# A two-helix minibinder against the flagellar protein FliJ

The target was the flagellar FliJ protein from Gammaproteobacteria.

Target sequence: MANQSLHLLIEIAAKARDVAARALAQSRTAEQQVINQLRTLDQYQQEYRQNLQLELAKDGMSPSALTNYRGFLQSLEEAVERAQKSLERHRKQVAHHQLTWMAQWRKVSSIEALLDRRAQQEQVRLGRVEQRQSDEMASQLRRRTATFPSSLDSGL

Starting binder sequence: DEEEEVEEAIERVERAIENIEPDADEERRRGGPRTVRILMKLLPMLSVILLILIGILEDVASS

Co-folded model of the target and the binder:
């Protein structure tokens, strides 16, 4: 296949790399959102433990308020568990997209290296042609100059 | 079944949110301003928990 086909292949591979880069970025953003959700839930756990401890030390709570606090703790613990499972799923997605992106990077790099090698080979070939043309021109000039100066030199 | 378990967690949080205002009204009648304040602090936290669980349900359902 000619260099035209390689330029088409590198264009296709570069588009695939860019798609993979966007997918990776989107998966990292989703992962970060879950990390932030877990930080919020951790803050609620700290506030729950502190508020309950303070209220028990002061006046205590009515039975209905205490029931709501305990129900809140159950809801919070369930949310933490689900968010932790969600984080694991998102981390697997990030790992998958990272491997895909790296594979596409290697493809683009391989095609670029082949194109560079072919361009370098062509530059060497053109330099050899130029050198032969310059050598032939100098040889022709030397023969013409030797003929003319030989006529002048014979006086001589 | 993760989807069913997340749906059940959402329903429990929704029920807890629904009960905050009636329980606060009862505590106001009993003259418990500290308990009312505590109950009202739970509402924004439960709301955030609900939004997190809904987002998780969407992730599980699309898997």
């Amino acid at each position: 296949m000619a260099n035209q086909s390689l330029h088409l292949l590198i264009e296709i591979a570069a588009k695939a790399r860019d798609v993979a880069a966007r997918a990776l970025a989107q998966s990292r953003t989703a992962e970060q959102q879950v990390i932030n959700q877990l930080r919020t839930l951790d803050q609620y756990q700290q506030e729950y433990r502190q508020n309950l401890q303070l209220e028990l030390a002061k006046d205590g709570m009515s039975p209905s308020a205490l029931t709501n606090y305990r129900g809140f703790l159950q809801s919070l613990e369930e949310a933490v568990e689900r968010a932790q499972k969600s984080l694991e799923r998102h981390r697997k997605q990030v790992a998958h997209h990272q491997l895909t992106w790296m594979a596409q990077w290697r493809k683009v790099s391989s095609i670029e290296a082949l194109l560079d090698r072919r361009a370098q080979q062509e530059q060497v070939r053109l330099g050899r042609v130029e050198q032969r043309q310059s050598d032939e021109m100098a040889s022709q000039l030397r023969r013409r100059t030797a003929t003319f100066p030989s006529s002048l030199d014979s006086g001589l | 079944d993760e989807e069913e378990e997340v749906e059940e967690a959402i329903e429990r949080v929704e029920r807890a949110i629904e009960n905050i205002e009636p329980d606060a009204d009862e505590e106001r009648r009993r003259g418990g301003p500290r308990t009312v304040r505590i109950l009202m602090k739970l509402l924004p936290m439960l709301s955030v928990i609900l939004l997190i669980l809904i987002g998780i349900l969407e992730d599980v359902a699309s898997s």

All structures and effects on binding described here were computed, not measured.

## The length of helix 2 and its helix 1 neighbours

The first candidate changed the starting binder, the initial template, by A to L at position 9, T to L at 35 and L to A at 42. A9 had grazed target E78, T35 had rested on target A65, and L42 had lain against target N68 and F72. Once these mutations were adopted, the binder was predicted to hold the target far more loosely. L9 settled against E78, but L35 only brushed target M61, and A42 kept F72 alone. Binder I49 also lost target Y44 and F72, suggesting a loosened hydrophobic centre.

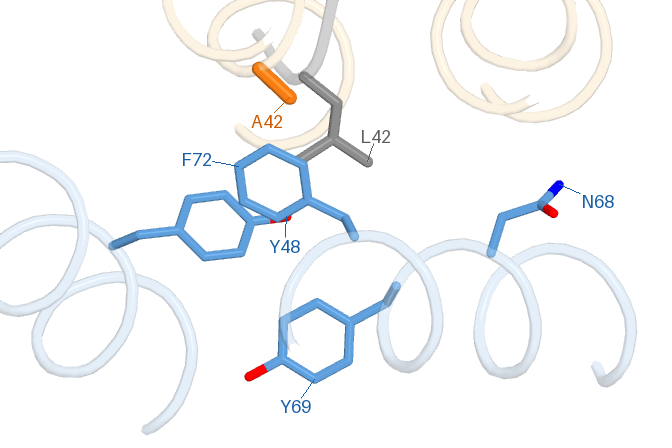
L to A at position 42, with the old side chain gray, the new one orange, and target Y48, N68, Y69 and F72 blue. Dashes in these pictures mark polar contacts in a single prediction; the discussion ignores those that don't recur across predictions.

The second candidate combined E to D at position 5, I to L at 52 and L to K at 53. E5 had formed a salt bridge with target R82, I52 had met target Q37 and L41, and L53 had met target A79 and R82. There was reason to expect much weaker binding. The binder could not be placed reliably, although a lysine beside R82 could plausibly have traded hydrophobic contact for repulsion.

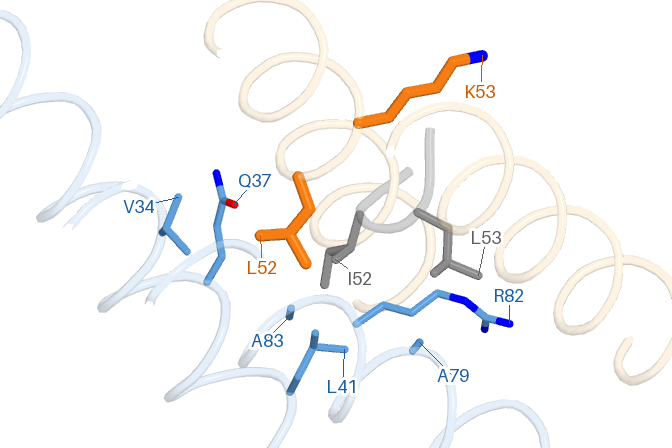
I to L at position 52 and L to K at 53, with target Q37, L41, A79 and R82.

Next came E to L at position 27, I to L at 52 and V to I at 60. E27 had hydrogen-bonded to target S62 and S64, I52 had adjoined target Q37 and L41, and V60 had just reached target R89. With these mutations introduced, predicted affinity fell steeply. No dependable complex emerged, so the cause remained open, though a leucine side chain could not have supplied the glutamate's hydrogen bonds.

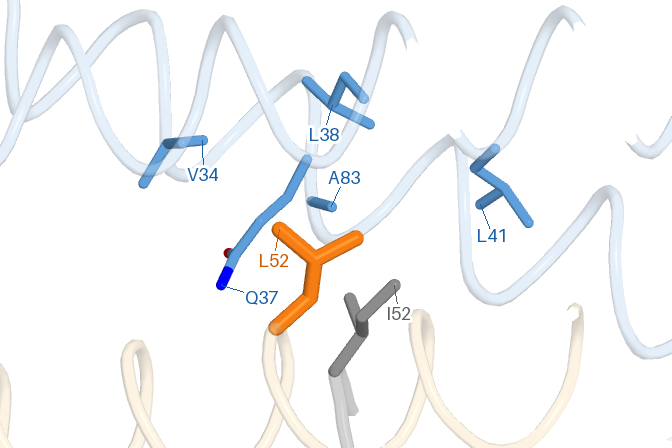
I to L at position 52, among target V34, Q37, L38, L41 and A83.

The fourth candidate carried E to Q at position 27, I to N at 38 and I to V at 56. E27 had bonded to the two target serines, I38 had nestled among target E55, M61 and Y69, and I56 had contacted target R82 and A83. Relative to the template, computed affinity decreased greatly. The arrangement was uncertain, but a polar residue at 38 and a shorter one at 56 may have removed needed hydrophobic surface.

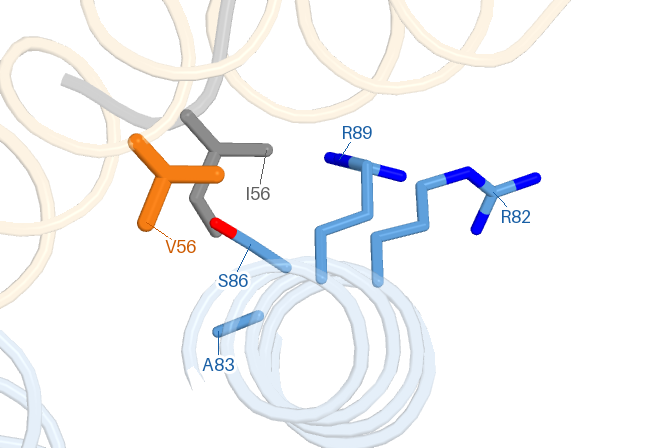
I to V at position 56, beside target R82, A83, S86 and R89.

In the fifth candidate, V to A at position 6 accompanied E to D at 27 and L to M at 53. V6 and L53 had both leaned on target R82, L53 also on target A79, while E27 had reached target S62 and S64. Given these mutations, the binder seemed likely to bind much worse. Each preserved the broad chemical class of its residue, and without a trustworthy structure the loss went unexplained.

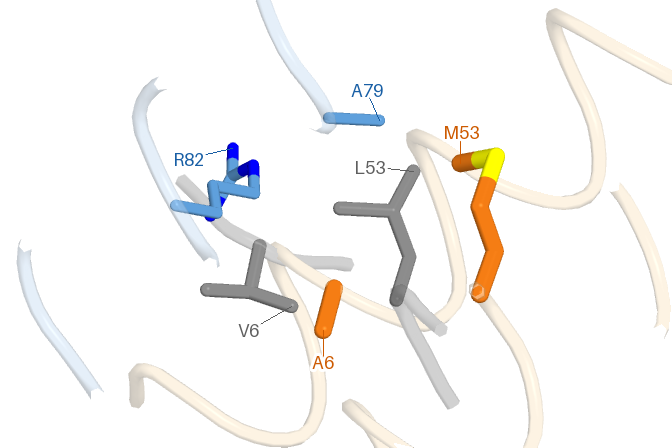
L to M at position 53 and V to A at 6, with target A79 and R82.

The sixth candidate made R to V at position 12, L to F at 42 and D to N at 59. R12 had paired with target E78, L42 had covered target N68 and F72, and binder D59 had hydrogen-bonded to target H90. Set against the template, the prediction was far worse. No placement was secure; removal of the salt bridge and crowding by the phenyl ring were both possible causes.

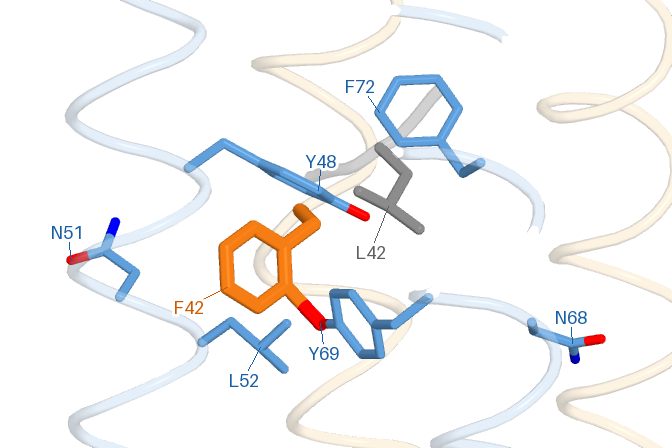
L to F at position 42, near target Y48, N51, L52, N68, Y69 and F72.

## Around target E55, Y69 and F72

The seventh candidate introduced R to N at position 30, R to Y at 34 and I to Q at 38. R30 had no lasting partner, R34 had formed salt bridges with target E55 and D59, and I38 had sat among target E55, M61 and Y69. With this variant adopted, the modelled binder held the target much more loosely. Neither N30 nor Y34 engaged the target steadily, and Q38 only skimmed M61 and Y69. Losing charge pairing and hydrophobic contact together probably unseated this end of helix 2.

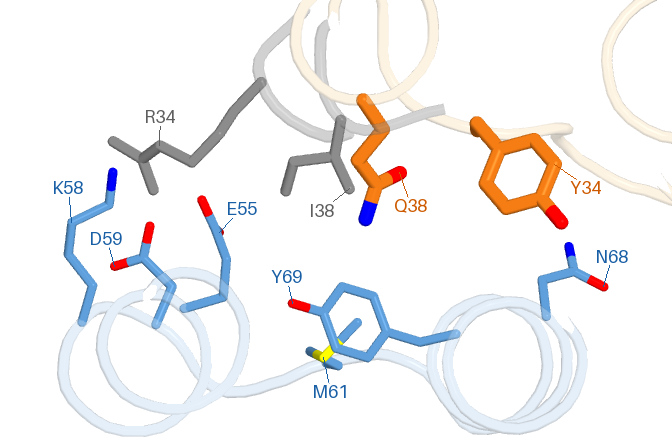
I to Q at position 38 and R to Y at 34, with target E55, D59, M61 and Y69.

The eighth candidate comprised I to F at position 38, M to Y at 45 and I to S at 56. I38 had occupied the site by target Y69, M45 had lain against target Y44, E47 and F72, and I56 against target R82 and A83. Binding was expected to be far weaker. The complex was poorly defined, leaving only the conjecture that the rings fitted badly or that serine offered too little nonpolar surface.

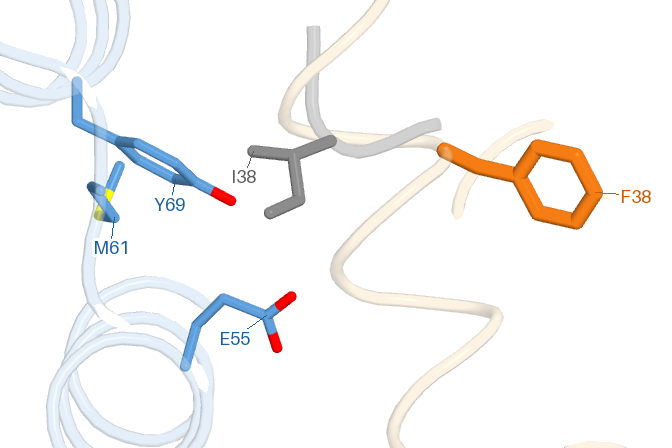
I to F at position 38, beside target E55, M61 and Y69.

The ninth candidate joined E to Q at position 27, L to R at 42 and L to S at 53. On the target, E27 had engaged S62 and S64, L42 had engaged N68 and F72, and L53 had engaged A79 and R82. With these introduced, computed affinity fell sharply. New contacts could not be assigned, but charged and polar replacements for the leucines probably disrupted the hydrophobic face of helix 2.

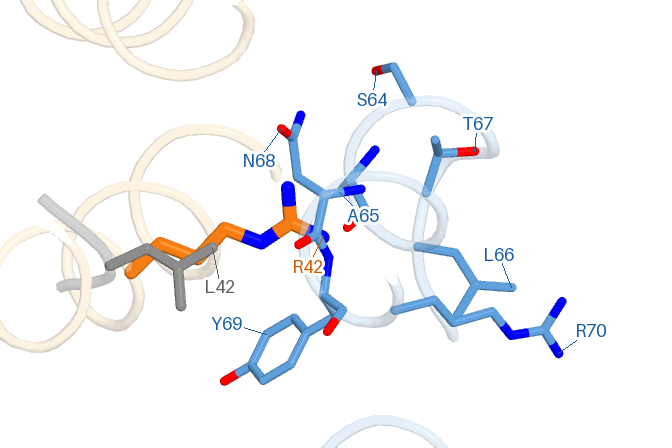
L to R at position 42, laid onto the template's pose, with target residues S64 through R70.

The tenth candidate paired E to I at position 5 with I to Q at 38. E5 had bridged to target R82, and I38 had touched target E55, M61 and Y69. With the template as reference, predicted affinity decreased. I5 still lay against R82, without the salt bridge, while Q38 made only glancing contact with target N51, E55 and Y69. Binder D59 gained a salt bridge to target R89, but binder L42 exchanged target N68 for Y48. Poorer packing around position 38 was a plausible contributor.

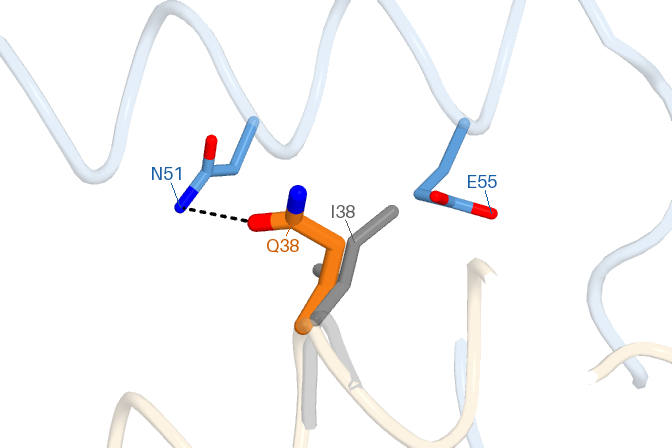
I to Q at position 38, with the template laid onto the new pose beside target N51 and E55.

## Contacts shared between the two helices

The eleventh candidate carried A to Y at position 9, I to F at 38 and D to Y at 59. A9 had scarcely reached target E78, I38 had filled the site by target M61 and Y69, and binder D59 had bonded to target H90. A binder given these mutations was likely to bind far worse. Its position was unresolved, and any of the aromatic rings might have been too bulky.

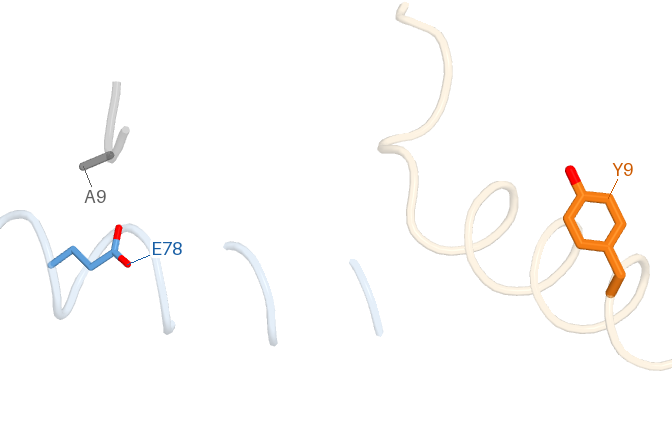
A to Y at position 9, laid onto the template's pose beside target E78.

The twelfth candidate changed M to I at position 45 and D to T at 59. M45 had spanned target Y44, E47 and F72, and binder D59 had reached target H90. The computed comparison with the template came out far worse. No reliable geometry was obtained, though the β-branched replacements may have lacked the reach or helix preference needed.

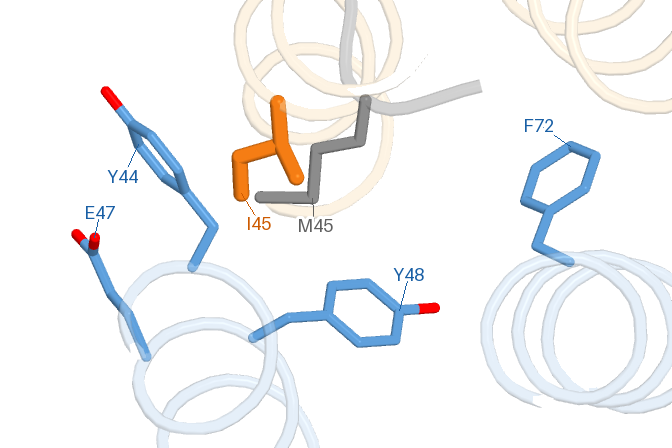
M to I at position 45, among target Y44, E47, Y48 and F72.

The thirteenth candidate combined R to E at position 12, I to K at 20 and I to A at 38. R12 had formed the salt bridge to target E78, I20 had brushed target N68, and I38 had rested on target E55, M61 and Y69. Once these were adopted, predicted binding became much looser. The model gave no credible complex; repulsion between E12 and E78 and a gap at position 38 were reasonable suspects.

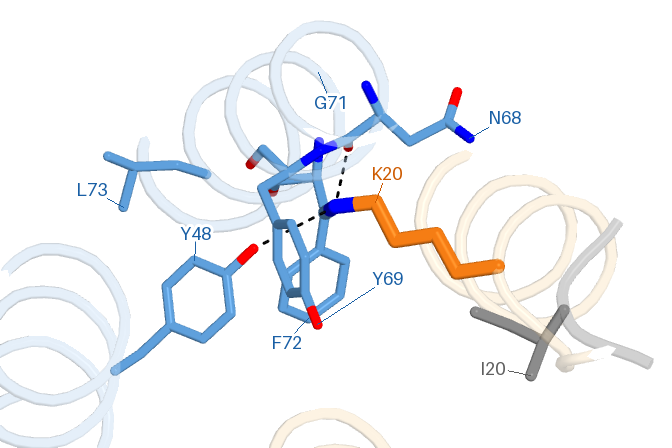
I to K at position 20, near target N68, Y69, G71 and F72.

The fourteenth candidate, still built on the starting binder, made V to T at position 6 and S to Q at 63. V6 had leaned on target R82, whereas S63 had no regular partner. There was reason to expect stronger binding, and this candidate became the template. T6 touched R82 only lightly, and Q63 grazed target R89 and Q93. Binder E2, R12 and R34 gained close contact with target K85, E78 and K58 respectively, although E2 lost its salt bridge to K85. A small resettling of the binder may have mattered more than either new side chain's own contacts.

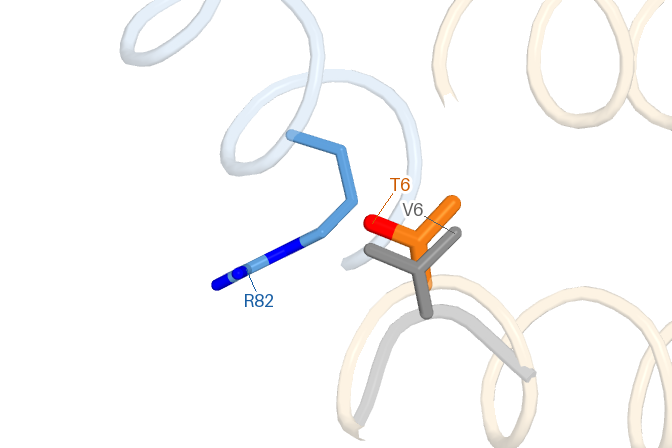
V to T at position 6, beside target R82.

To this template the fifteenth candidate added A to R at position 16, L to I at 42 and V to G at 48. A16 had only approached target N68, L42 had contacted target N68 and F72, and V48 had rested on target Y44. With these introduced, predicted affinity rose, and all three were carried into the template. R16 lay against target G71, hydrogen-bonding to its backbone and to target Q74 and S75. I42 kept the leucine's partners and added target Y69, while G48 largely withdrew from Y44. The gains at 16 and 42 probably outweighed that withdrawal and the lost bond from binder E27 to target S62, but no mutation was tested alone.

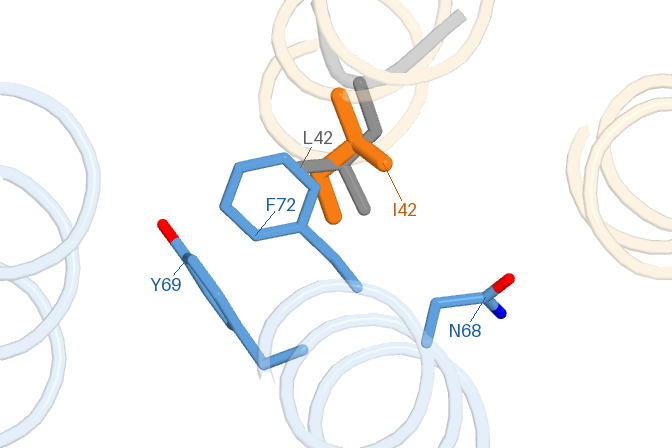
L to I at position 42, with target N68, Y69 and F72.

## The margins of the interface

The sixteenth candidate paired E to K at position 5 with N to R at 19. E5 had held its salt bridge with target R82, and N19 had made no consistent contact. Relative to the updated template, computed affinity was roughly maintained, and the mutations were not kept. K5 stayed against R82 despite their like charges, and R19 found no partner. The salt bridge therefore appeared dispensable here, unless other shifts compensated for it.

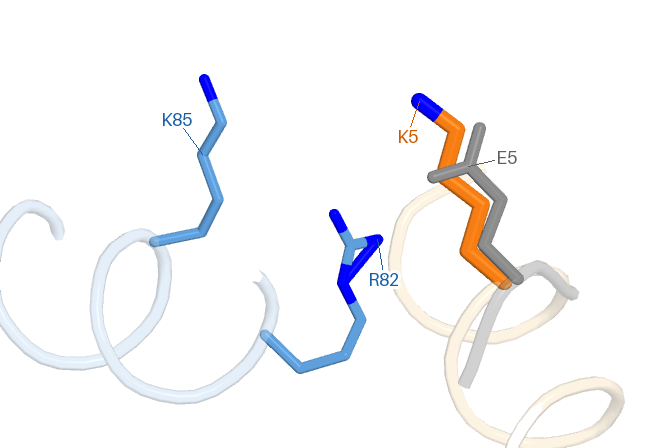
E to K at position 5, near target R82 and K85.

The seventeenth candidate made E to A at position 8, I to A at 20 and R to A at 30. Only I20 had touched the target with any regularity, and then lightly, at N68. Given these mutations, the binder was predicted to bind much worse. None of the alanines engaged the target, and binder E2, T35 and L39 lost their packing against target R82, A65 and N68 respectively. Direct contacts did not explain so large a loss; the original residues may have helped to hold the binder's helices in position.

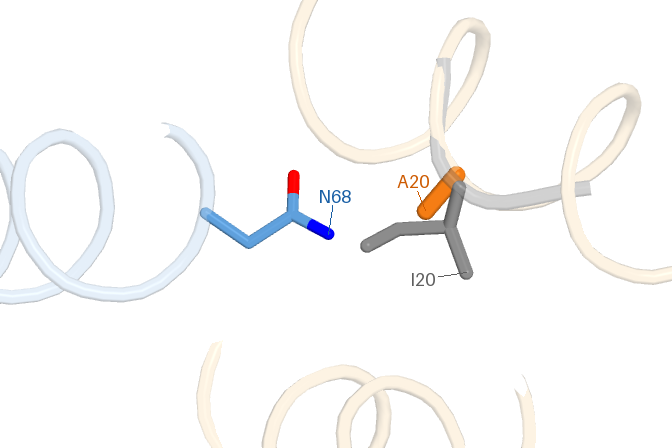
I to A at position 20, beside target N68.

The eighteenth candidate combined E to Q at position 14 with V to I at 60. E14 had no stable partner, and V60 had skimmed target R89. Against the template, the prediction was about equivalent, and the template was retained. Q14 remained unengaged, while I60 made fuller contact with R89, apparently too peripheral a gain to matter.

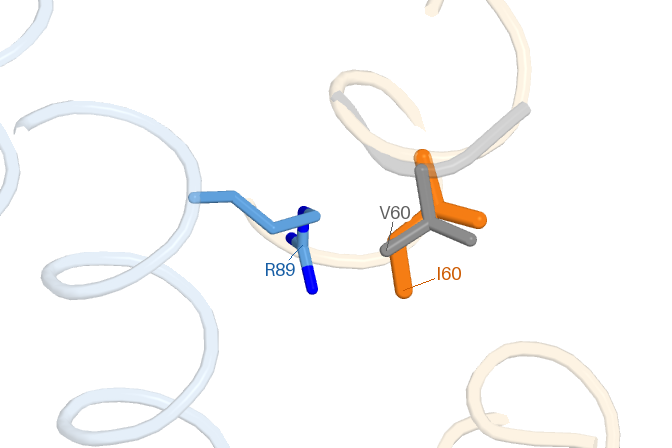
V to I at position 60, beside target R89.

## The interface as a whole

The best design was the fifteenth candidate, which had a confidently modelled interface and was predicted to bind far better than the starting binder. It carried V to T at position 6, A to R at 16, L to I at 42, V to G at 48 and S to Q at 63.

Final binder sequence: DEEEETEEAIERVERRIENIEPDADEERRRGGPRTVRILMKILPMLSGILLILIGILEDVASQ

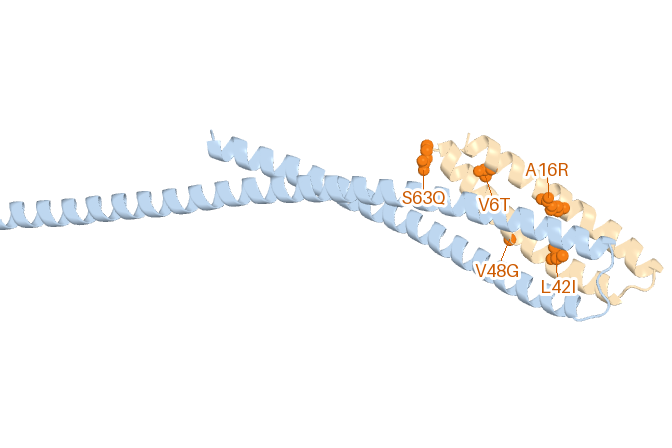
The whole final complex, with the target pale blue, the binder pale orange and the side chains that differ from the start as orange spheres.

The predictions favored a stripe of medium-sized, nonaromatic hydrophobic residues along binder helix 2. I38 and I42 met target Y69; I42, M45, L46 and I49 gathered around target F72; I52 met target Q37, T40 and L41; and L53 and I56 followed the target from A79 to S86. Polar contacts framed this stripe. The favored design had a long hydrogen-bond donor at binder position 16 for target G71, Q74 and S75, arginines at 12 and 34 for target E78 and E55, and aspartates at 23 and 59 for target N68 and H90. Glutamates at 2 and 5 paired with target R82, although lysine was tolerated at 5, as was isoleucine at 60.

The predictions disfavored candidates with small, polar or aromatic residues at binder position 38, with alanine, phenylalanine or arginine at 42, or with any of the replacements tried at 12, 27, 45, 52, 53, 56 and 59. They also argued for caution with residues such as I20 and R30, which might support the binder while scarcely meeting the target. Because every candidate carried several mutations, these preferences were inferred from combinations, and they were best supported at position 38, where every candidate lacking the isoleucine was predicted to bind worse.